# Designing a minibinder for a Chaetothyriales HD/PDEase domain-containing protein

Target sequence: MSASLPLTIVHHSLRVYLLANWLAEREKSEWAGSDLLFVACVCHDIGASQAHNGPQRFEVEGADAAANLLRRHSRSEAEAHEVWTAIALHTSPGIAERITPLARLVRLGVLIDFRPAIKAQLEAGTYAETIEAKLPRLEIEKVLGDAVVQQAVQNPAKAPAASWPNNLYRSHLENPDWTGVNRAF

Starting binder: MKSIRQDVIEEFAELFSDDFPGILTNILKFFKGRSEITEEVLKNFLKQNGFSSETEGLIIILIIIVKPF

Structure prediction before any mutation:
Amino acid sequence: MSASLPLTIVHHSLRVYLLANWLAEREKSEWAGSDLLFVACVCHDIGASQAHNGPQRFEVEGADAAANLLRRHSRSEAEAHEVWTAIALHTSPGIAERITPLARLVRLGVLIDFRPAIKAQLEAGTYAETIEAKLPRLEIEKVLGDAVVQQAVQNPAKAPAASWPNNLYRSHLENPDWTGVNRAF
Amino acid sequence: MKSIRQDVIEEFAELFSDDFPGILTNILKFFKGRSEITEEVLKNFLKQNGFSSETEGLIIILIIIVKPF
């Protein structure tokens, strides 16, 4: 049985693109307006979907899917690898921010959407509120966290040690009856 | 021939209907050649054609992001 991404994750991924591109334009980044930034942001959580629920952690499954899409559109291996890196590492703090400018933009777009302190530090609040009015949050933290945990419950290898999926999975194992946003989110 | 952005959007837009890629294509064709396509014009078009407010907002954002140039 295959399923598309839930609407909640689609909204989040589009918000991430709008936020990352806003930052790229503000910084006069070479990535502003680029197709690679668009693909990286929009596809970054596709690995949490049932359709892309493969054997690897969801960040890698999403990265593989995005790289394959770029290859189908005749993009170079260097371009595909650039997007792969940004998606595969988007939940890896300290690495994503420093490994490439594209990965940094994707990471910061995600952080603005989830972390009020980062949103405030980057002065993104006004723009983020405008975006959320058109692309509602629909409980994204709970929906995404639960989707990642559900994959790990079915296959613990998708939550390898020292990973964000492992943090969520262990939080679930410690309190299976928890009904709110995963405490390791 | 679809752009990479349209292909990405269509791959992930199946949440709205099996017809969503065709709907996006028809909307872009309907507005082709118009000097300005504003959010208000898109909203009125979608409302008059029976789209829900949830679908309406998402379609408007997708059209703006894809930028039919």

All structures and binding outcomes here are computed predictions, and none has been measured experimentally.

## Round 1: E11→Q + F30→H

What follows from removing a charge in binder helix 1 and making a helix 2 ring more polar?

Result: The pair is expected to enhance affinity and is carried forward. Q11 gives up E11's salt bridge to target R72, only grazing R72 and L69, so that bridge appears dispensable. Position 30 has no lasting target contact either way. Binder I61 gains contact with target L18, but neither swap can be credited alone.

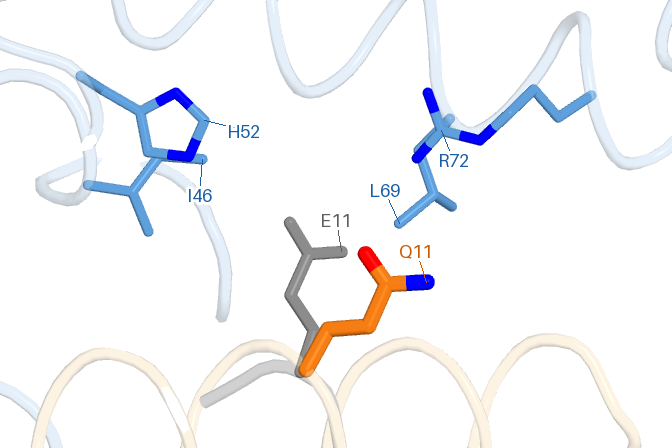
E11→Q near target L69 and R72, with the old side chain gray, the new one orange and target residues blue. These views use one predicted model apiece and draw its polar contacts as dashes; only those that persist from model to model count as bonds in the text.

## Round 2: I9→L + I59→L

Does it matter if isoleucines in helices 1 and 4 become leucines?

Result: These swaps are expected to reduce affinity and are dropped. Binder position 9 rests against target F38 before and after, while position 59 stays off the interface. The contacts do not explain the decline.

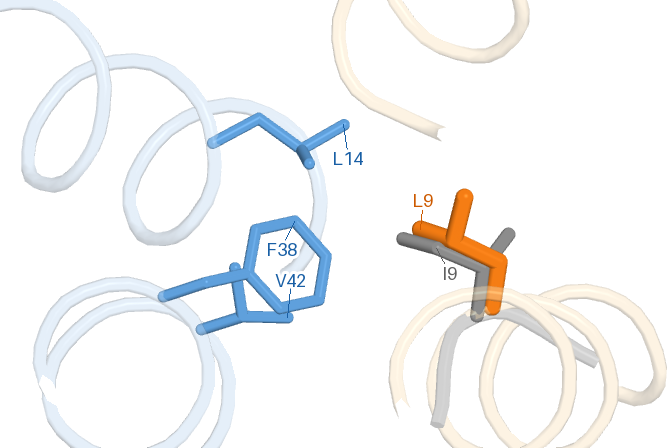
I9→L beside target L14, F38 and V42.

## Round 3: F12→L + A13→L + E14→A

How does the binder respond to a run of aliphatic residues in helix 1?

Result: Affinity is expected to rise, and all three swaps are kept. L12 holds F12's contacts with target V10 and V42 but loses S13 and I46. Binder L13 brushes target V10, and position 14 remains uninvolved. Binder V8 now reaches target V39, and binder L15 forms backbone hydrogen bonds with target S4 and L5. The smaller residue at 12 may let the helix settle closer, though it is not tested alone.

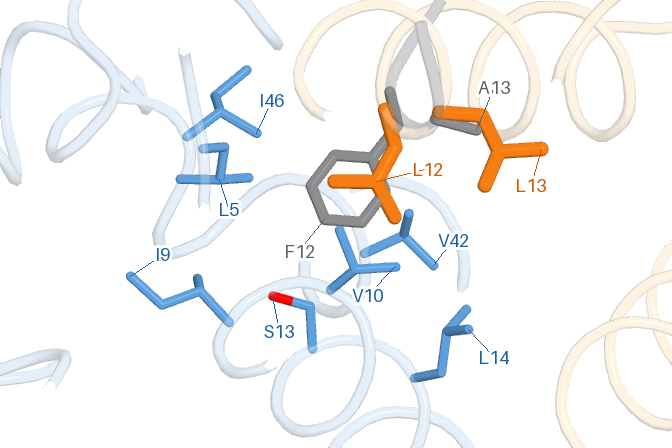
F12→L + A13→L with target V10, S13, V42 and I46.

## Round 4: I4→L + R5→Q + E39→P

What happens when the start of helix 1 changes and helix 3 takes a proline?

Result: The set is expected to reduce affinity sharply and is discarded. The binder can no longer be placed reliably, so only the old contacts are known. I4 lay against target D35, V39, L69, L70 and H73. Binder R5 formed a salt bridge with target D35 and hydrogen bonds to Y17 and the backbone of G33 and S34. Binder E39 paired with target K134. Losing those charges could be responsible, as could proline disrupting a helix.

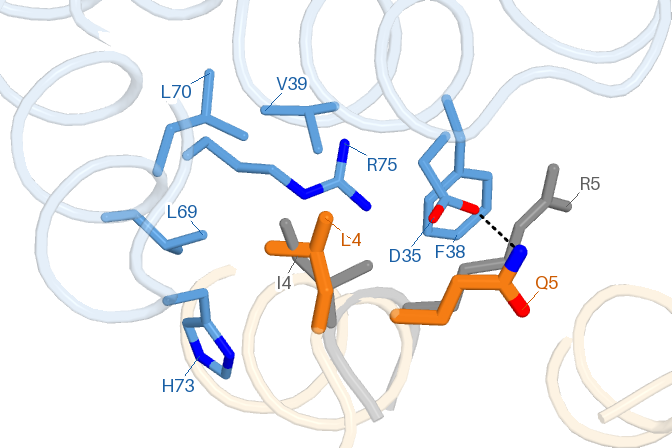
I4→L + R5→Q near target D35, F38, V39 and H73.

## Round 5: R5→I + L13→Q

What if helix 1 takes a hydrophobic residue at 5 and a polar one at 13?

Result: A large drop in affinity is expected, and neither swap stays. Again the binder's position is uncertain. Since L13 only skimmed target V10, R5→I is the likelier cause: isoleucine's side chain can neither pair with target D35 nor donate hydrogen bonds.

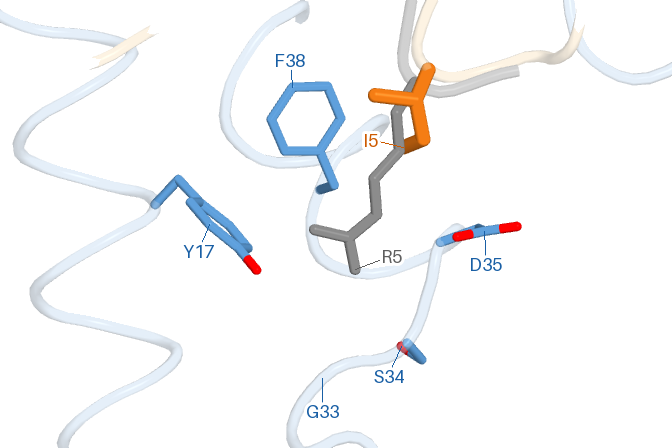
R5→I with target Y17, G33, S34, D35 and F38.

## Round 6: L12→P + L62→I

How do a proline in helix 1 and a leucine isomer in helix 4 fare?

Result: They are expected to reduce affinity, so both leucines remain. P12 touches target I46 instead of V10 and V42, and binder I62 scarcely reaches target L14, which L62 sat against. Binder L15 loses its backbone hydrogen bonds to target S4 and L5. Proline lacks a backbone NH and may distort the helix that positions L15.

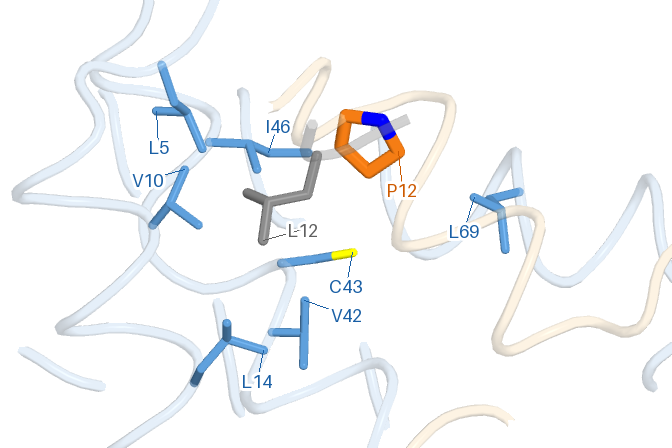
L12→P among target V10, V42 and I46.

## Round 7: D7→V + I9→L + F16→Y

What comes of replacing an acid, moving a methyl branch and adding a hydroxyl along helix 1?

Result: This combination is expected to enhance affinity greatly and becomes the best design so far. V7 loses D7's hydrogen bond to target H73 but lies against both H73 and L69, and binder Q11 also settles onto L69. Binder L9 only grazes target L14 and F38. Y16 keeps F16's contact with target L7, which binder E54 now touches too. Nonpolar cover for target L69 is a plausible source of the gain, although no swap is isolated.

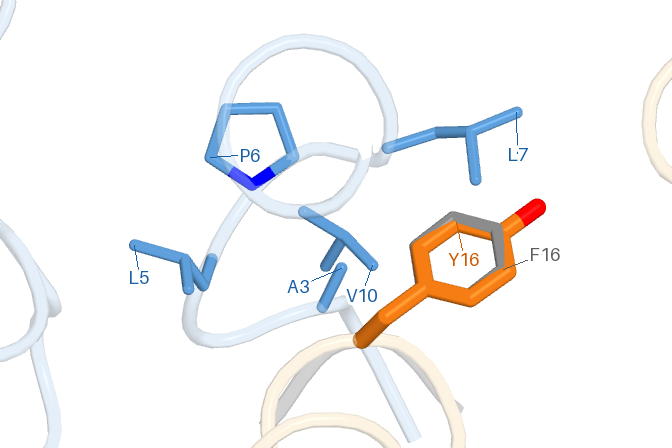
F16→Y next to target P6, L7 and V10.

## Round 8: I4→L + L58→Q + V66→L

What is the effect of leucines at 4 and 66 with a glutamine in helix 4?

Result: Expected affinity falls steeply, and the swaps are set aside. L4 trades target L69 for V39. Q58 leaves target V10 and L135 to hydrogen-bond with H11, while L66 loses V66's contact with target F38. Binder I60 and I61 lose target K134 and L18, respectively. The new hydrogen bond seems a poor exchange for helix 4's hydrophobic contacts.

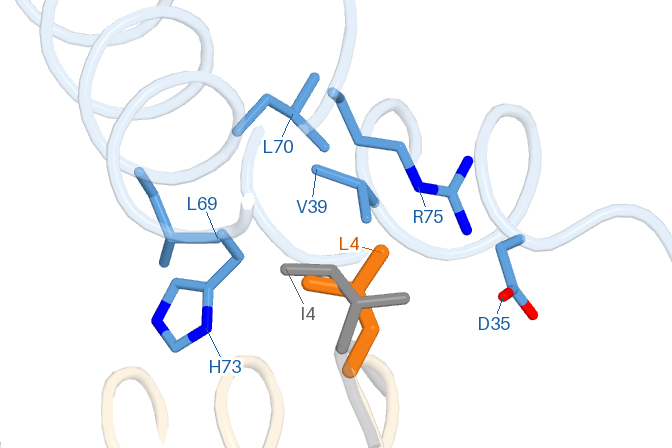
I4→L near target D35, V39, L69 and H73.

## Round 9: L58→Q + I64→Y + V66→L

And if the same helix 4 swaps come with a tyrosine at 64?

Result: This set, too, is expected to reduce affinity greatly and is not kept. Binder Q58 makes only glancing contact with target L7, V10 and H11, and L66 again misses target F38. Position 64 engages the target as neither residue. The shared swaps, L58→Q + V66→L, are the likely cause in both rounds.

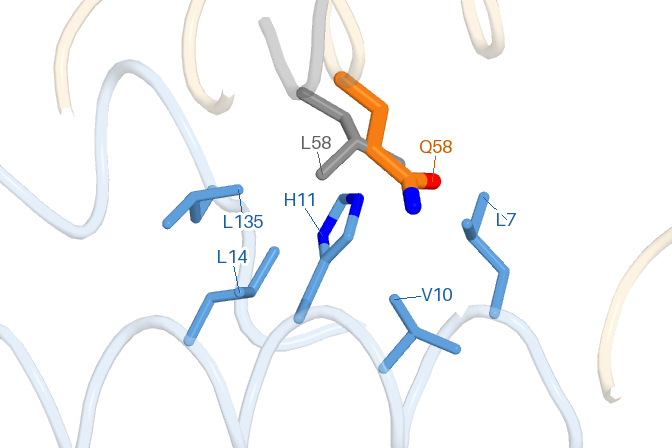
L58→Q with target L7, V10, H11 and L135.

## Round 10: I4→L + S17→N + S53→D

How does leucine at 4 do alongside polar swaps in a loop and in helix 4?

Result: Affinity is expected to stay about the same, and the best design so far is retained. L4 loses target L69 and picks up V39 and R75, while binder positions 17 and 53 stay clear of the target. Leucine thus seems tolerated at 4, suggesting that its companions drove the losses in rounds 4 and 8.

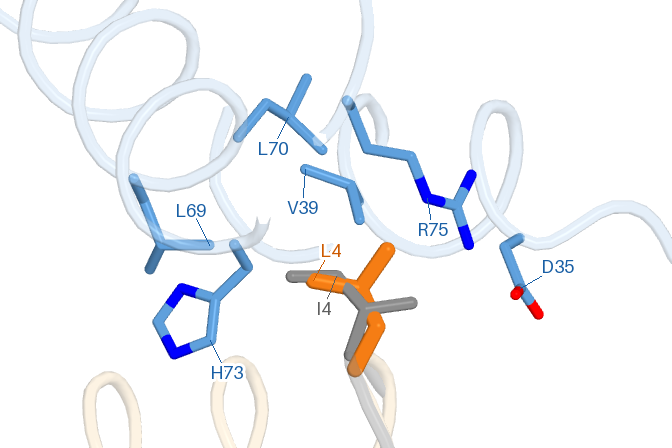
I4→L beside target V39, L69, L70 and R75.

## Round 11: I4→L + D18→P

What if that leucine is paired with a proline in the loop after helix 1?

Result: The expected effect is reduced affinity, so the pair is dropped. L4 touches target D35, V39 and H73 but not L69 or L70. P18 loses D18's faint contact with target M1. Given round 10, the proline is the stronger suspect, perhaps because it restricts the loop's shape.

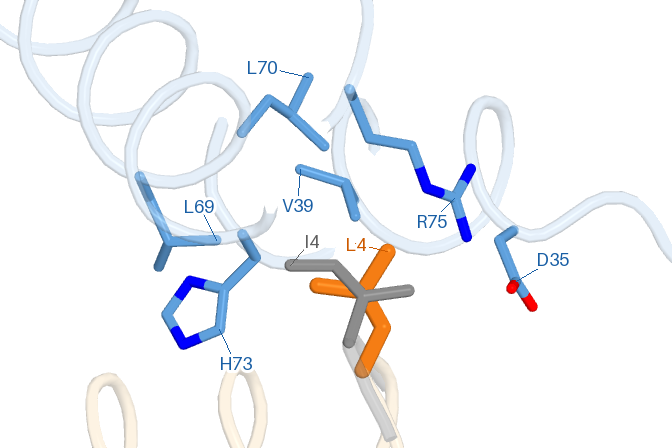
I4→L with target D35, V39, L70 and H73.

## Round 12: Y16→L + I61→F + L62→N

What happens when position 16 loses a ring, 61 gains one and 62 becomes an amide?

Result: These swaps are expected to reduce affinity substantially, and none is adopted. L16 still meets target L7. F61 keeps target L18 and L135 and exchanges K134 for L14, which binder N62 hardly touches. Binder L58 also loses target L135. A bulky ring beside a polar residue may fit this largely hydrophobic surface poorly.

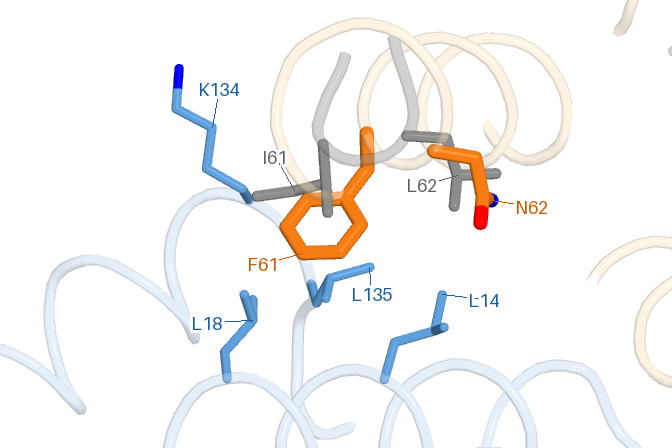
I61→F + L62→N against target L14, L18, K134 and L135.

## Round 13: V7→N + E39→N + L58→F

How do asparagines in helices 1 and 3 combine with a phenylalanine in helix 4?

Result: Much lower affinity is expected, and the swaps are discarded. N7 keeps target H73 but leaves L69, and N39 loses the salt bridge to target K134. F58 retains target V10 and L135 and adds L7 and H11. Those additions may be outweighed by the other losses, or the ring may itself crowd the site.

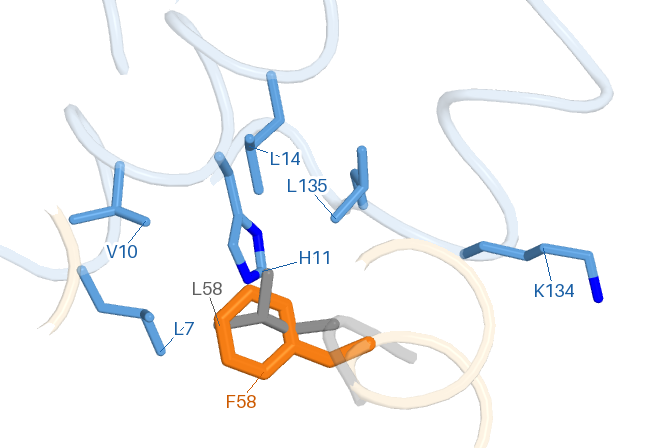
L58→F among target L7, V10, H11 and L135.

## Round 14: L58→Q + L62→V

What do a polar residue and a shorter one do on the same face of helix 4?

Result: Together they are expected to reduce affinity sharply, so both leucines stay. Q58 gives up target V10 and L135 for slight contact with H11, K134 and P136. V62 moves from target L14 to K134 and L135, and binder I61 loses target L18. This suggests the helix shifts when its hydrophobic side chains no longer fit.

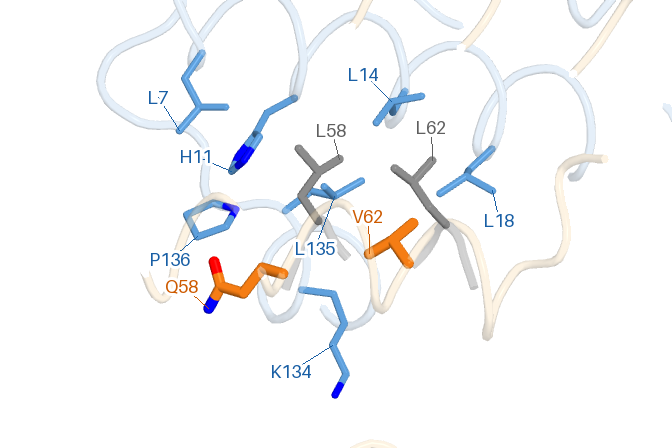
L58→Q + L62→V near target H11, L14, K134 and L135.

## Round 15: R5→Q + E54→Y + I61→E

What follows from glutamine at 5, with tyrosine and glutamate in helix 4?

Result: The set is expected to cut affinity heavily and is left behind. Q5 hydrogen-bonds to target D35 and touches F38, but lacks R5's salt bridge and its bonds to Y17, G33 and S34. Y54, like E54, contacts target L7. E61 gains a salt bridge to target K134 but loses L18. The new charge pair apparently cannot offset what is lost.

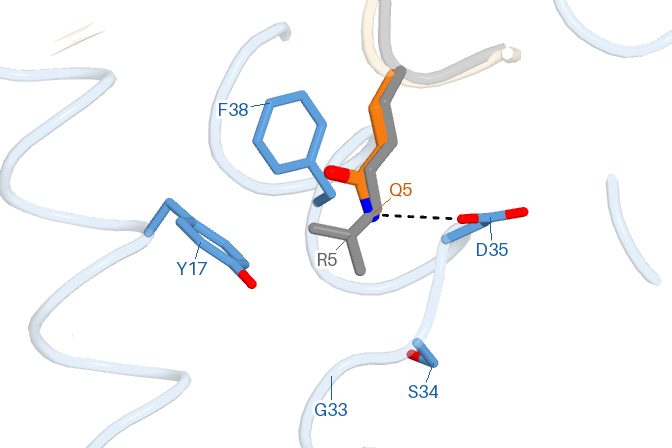
R5→Q with target Y17, G33, S34 and D35.

## Round 16: L15→Y + D18→T + I60→L

How does the design take a tyrosine at 15, a loop threonine and a leucine at 60?

Result: Affinity is expected to drop greatly, and nothing is carried forward. Y15 preserves L15's contacts, adding target A51 and a hydrogen bond to H52. However, T18 leaves target M1, L60 leaves target K134, and binder L58 loses target V10 and L135. A local gain may come at the cost of helix 4's fit.

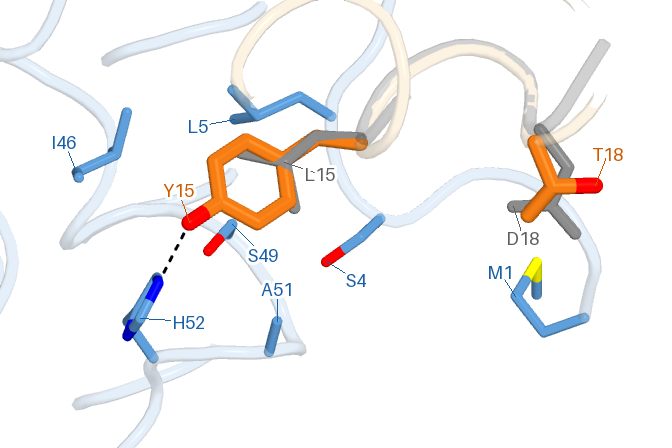
L15→Y + D18→T near target M1, S4, L5 and H52.

## Round 17: I4→M + Y16→M + I60→L

What do flexible methionines in helix 1 bring alongside leucine at 60?

Result: The swaps are expected to reduce affinity by a wide margin and are dropped. M4 trades target L69 for V39 and R75, and M16 adds target V10 to L7. As in round 16, L60 loses target K134 and binder L58 loses target V10. That casts suspicion on I60→L, though the contacts do not clearly explain so large a decline.

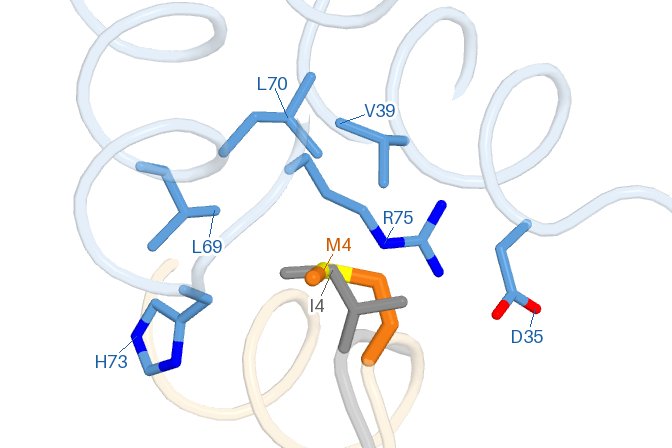
I4→M beside target V39, L69, H73 and R75.

## The final design

The best design overall comes from round 7 and carries D7→V + I9→L + E11→Q + F12→L + A13→L + E14→A + F16→Y + F30→H. It is expected to have much higher affinity than the starting binder, and its interface is predicted with confidence.

Final binder: MKSIRQVVLEQLLALYSDDFPGILTNILKHFKGRSEITEEVLKNFLKQNGFSSETEGLIIILIIIVKPF

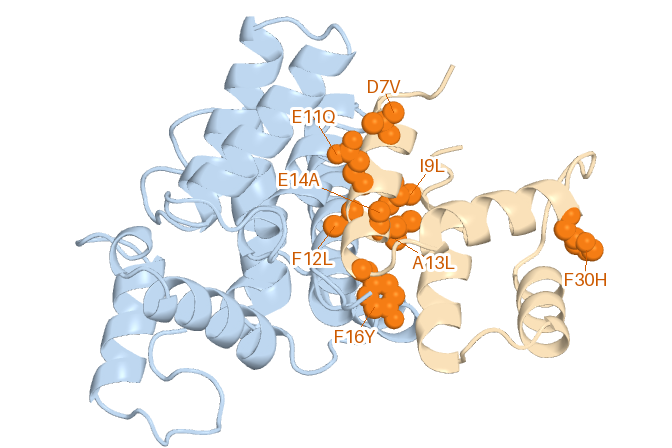
The whole final complex, with the target pale blue, the binder pale orange and side chains that differ from the start as orange spheres.

## What this target wants from a binder

The predictions favor an interface carried by binder helices 1 and 4, although combined swaps make each position's preference an inference.

In helix 1, they favor arginine at 5, whose reach and charge suit target D35, Y17 and the G33–S34 backbone. Around it, they favor aliphatic side chains: isoleucine or leucine at 4 near target L70 and H73, valines at 7 and 8 over target L69, and leucine at 12 against target V10 and V42. Binder L15 supplies backbone hydrogen bonds to target S4 and L5, and binder Y16 covers target L7.

In helix 4, they favor L58, I60, I61, L62 and V66, which together meet target V10, L14, L18, F38, K134 and L135. Binder E39 in helix 3 adds a salt bridge to target K134.

The predictions argue against replacing binder R5, putting polar residues at 58, 61 or 62, and introducing proline at 12, 18 or 39. Even conservative swaps at 60, 62 and 66 accompany predicted losses of affinity, and an extra hydrogen bond or salt bridge does not appear to repay lost hydrophobic contact along helix 4.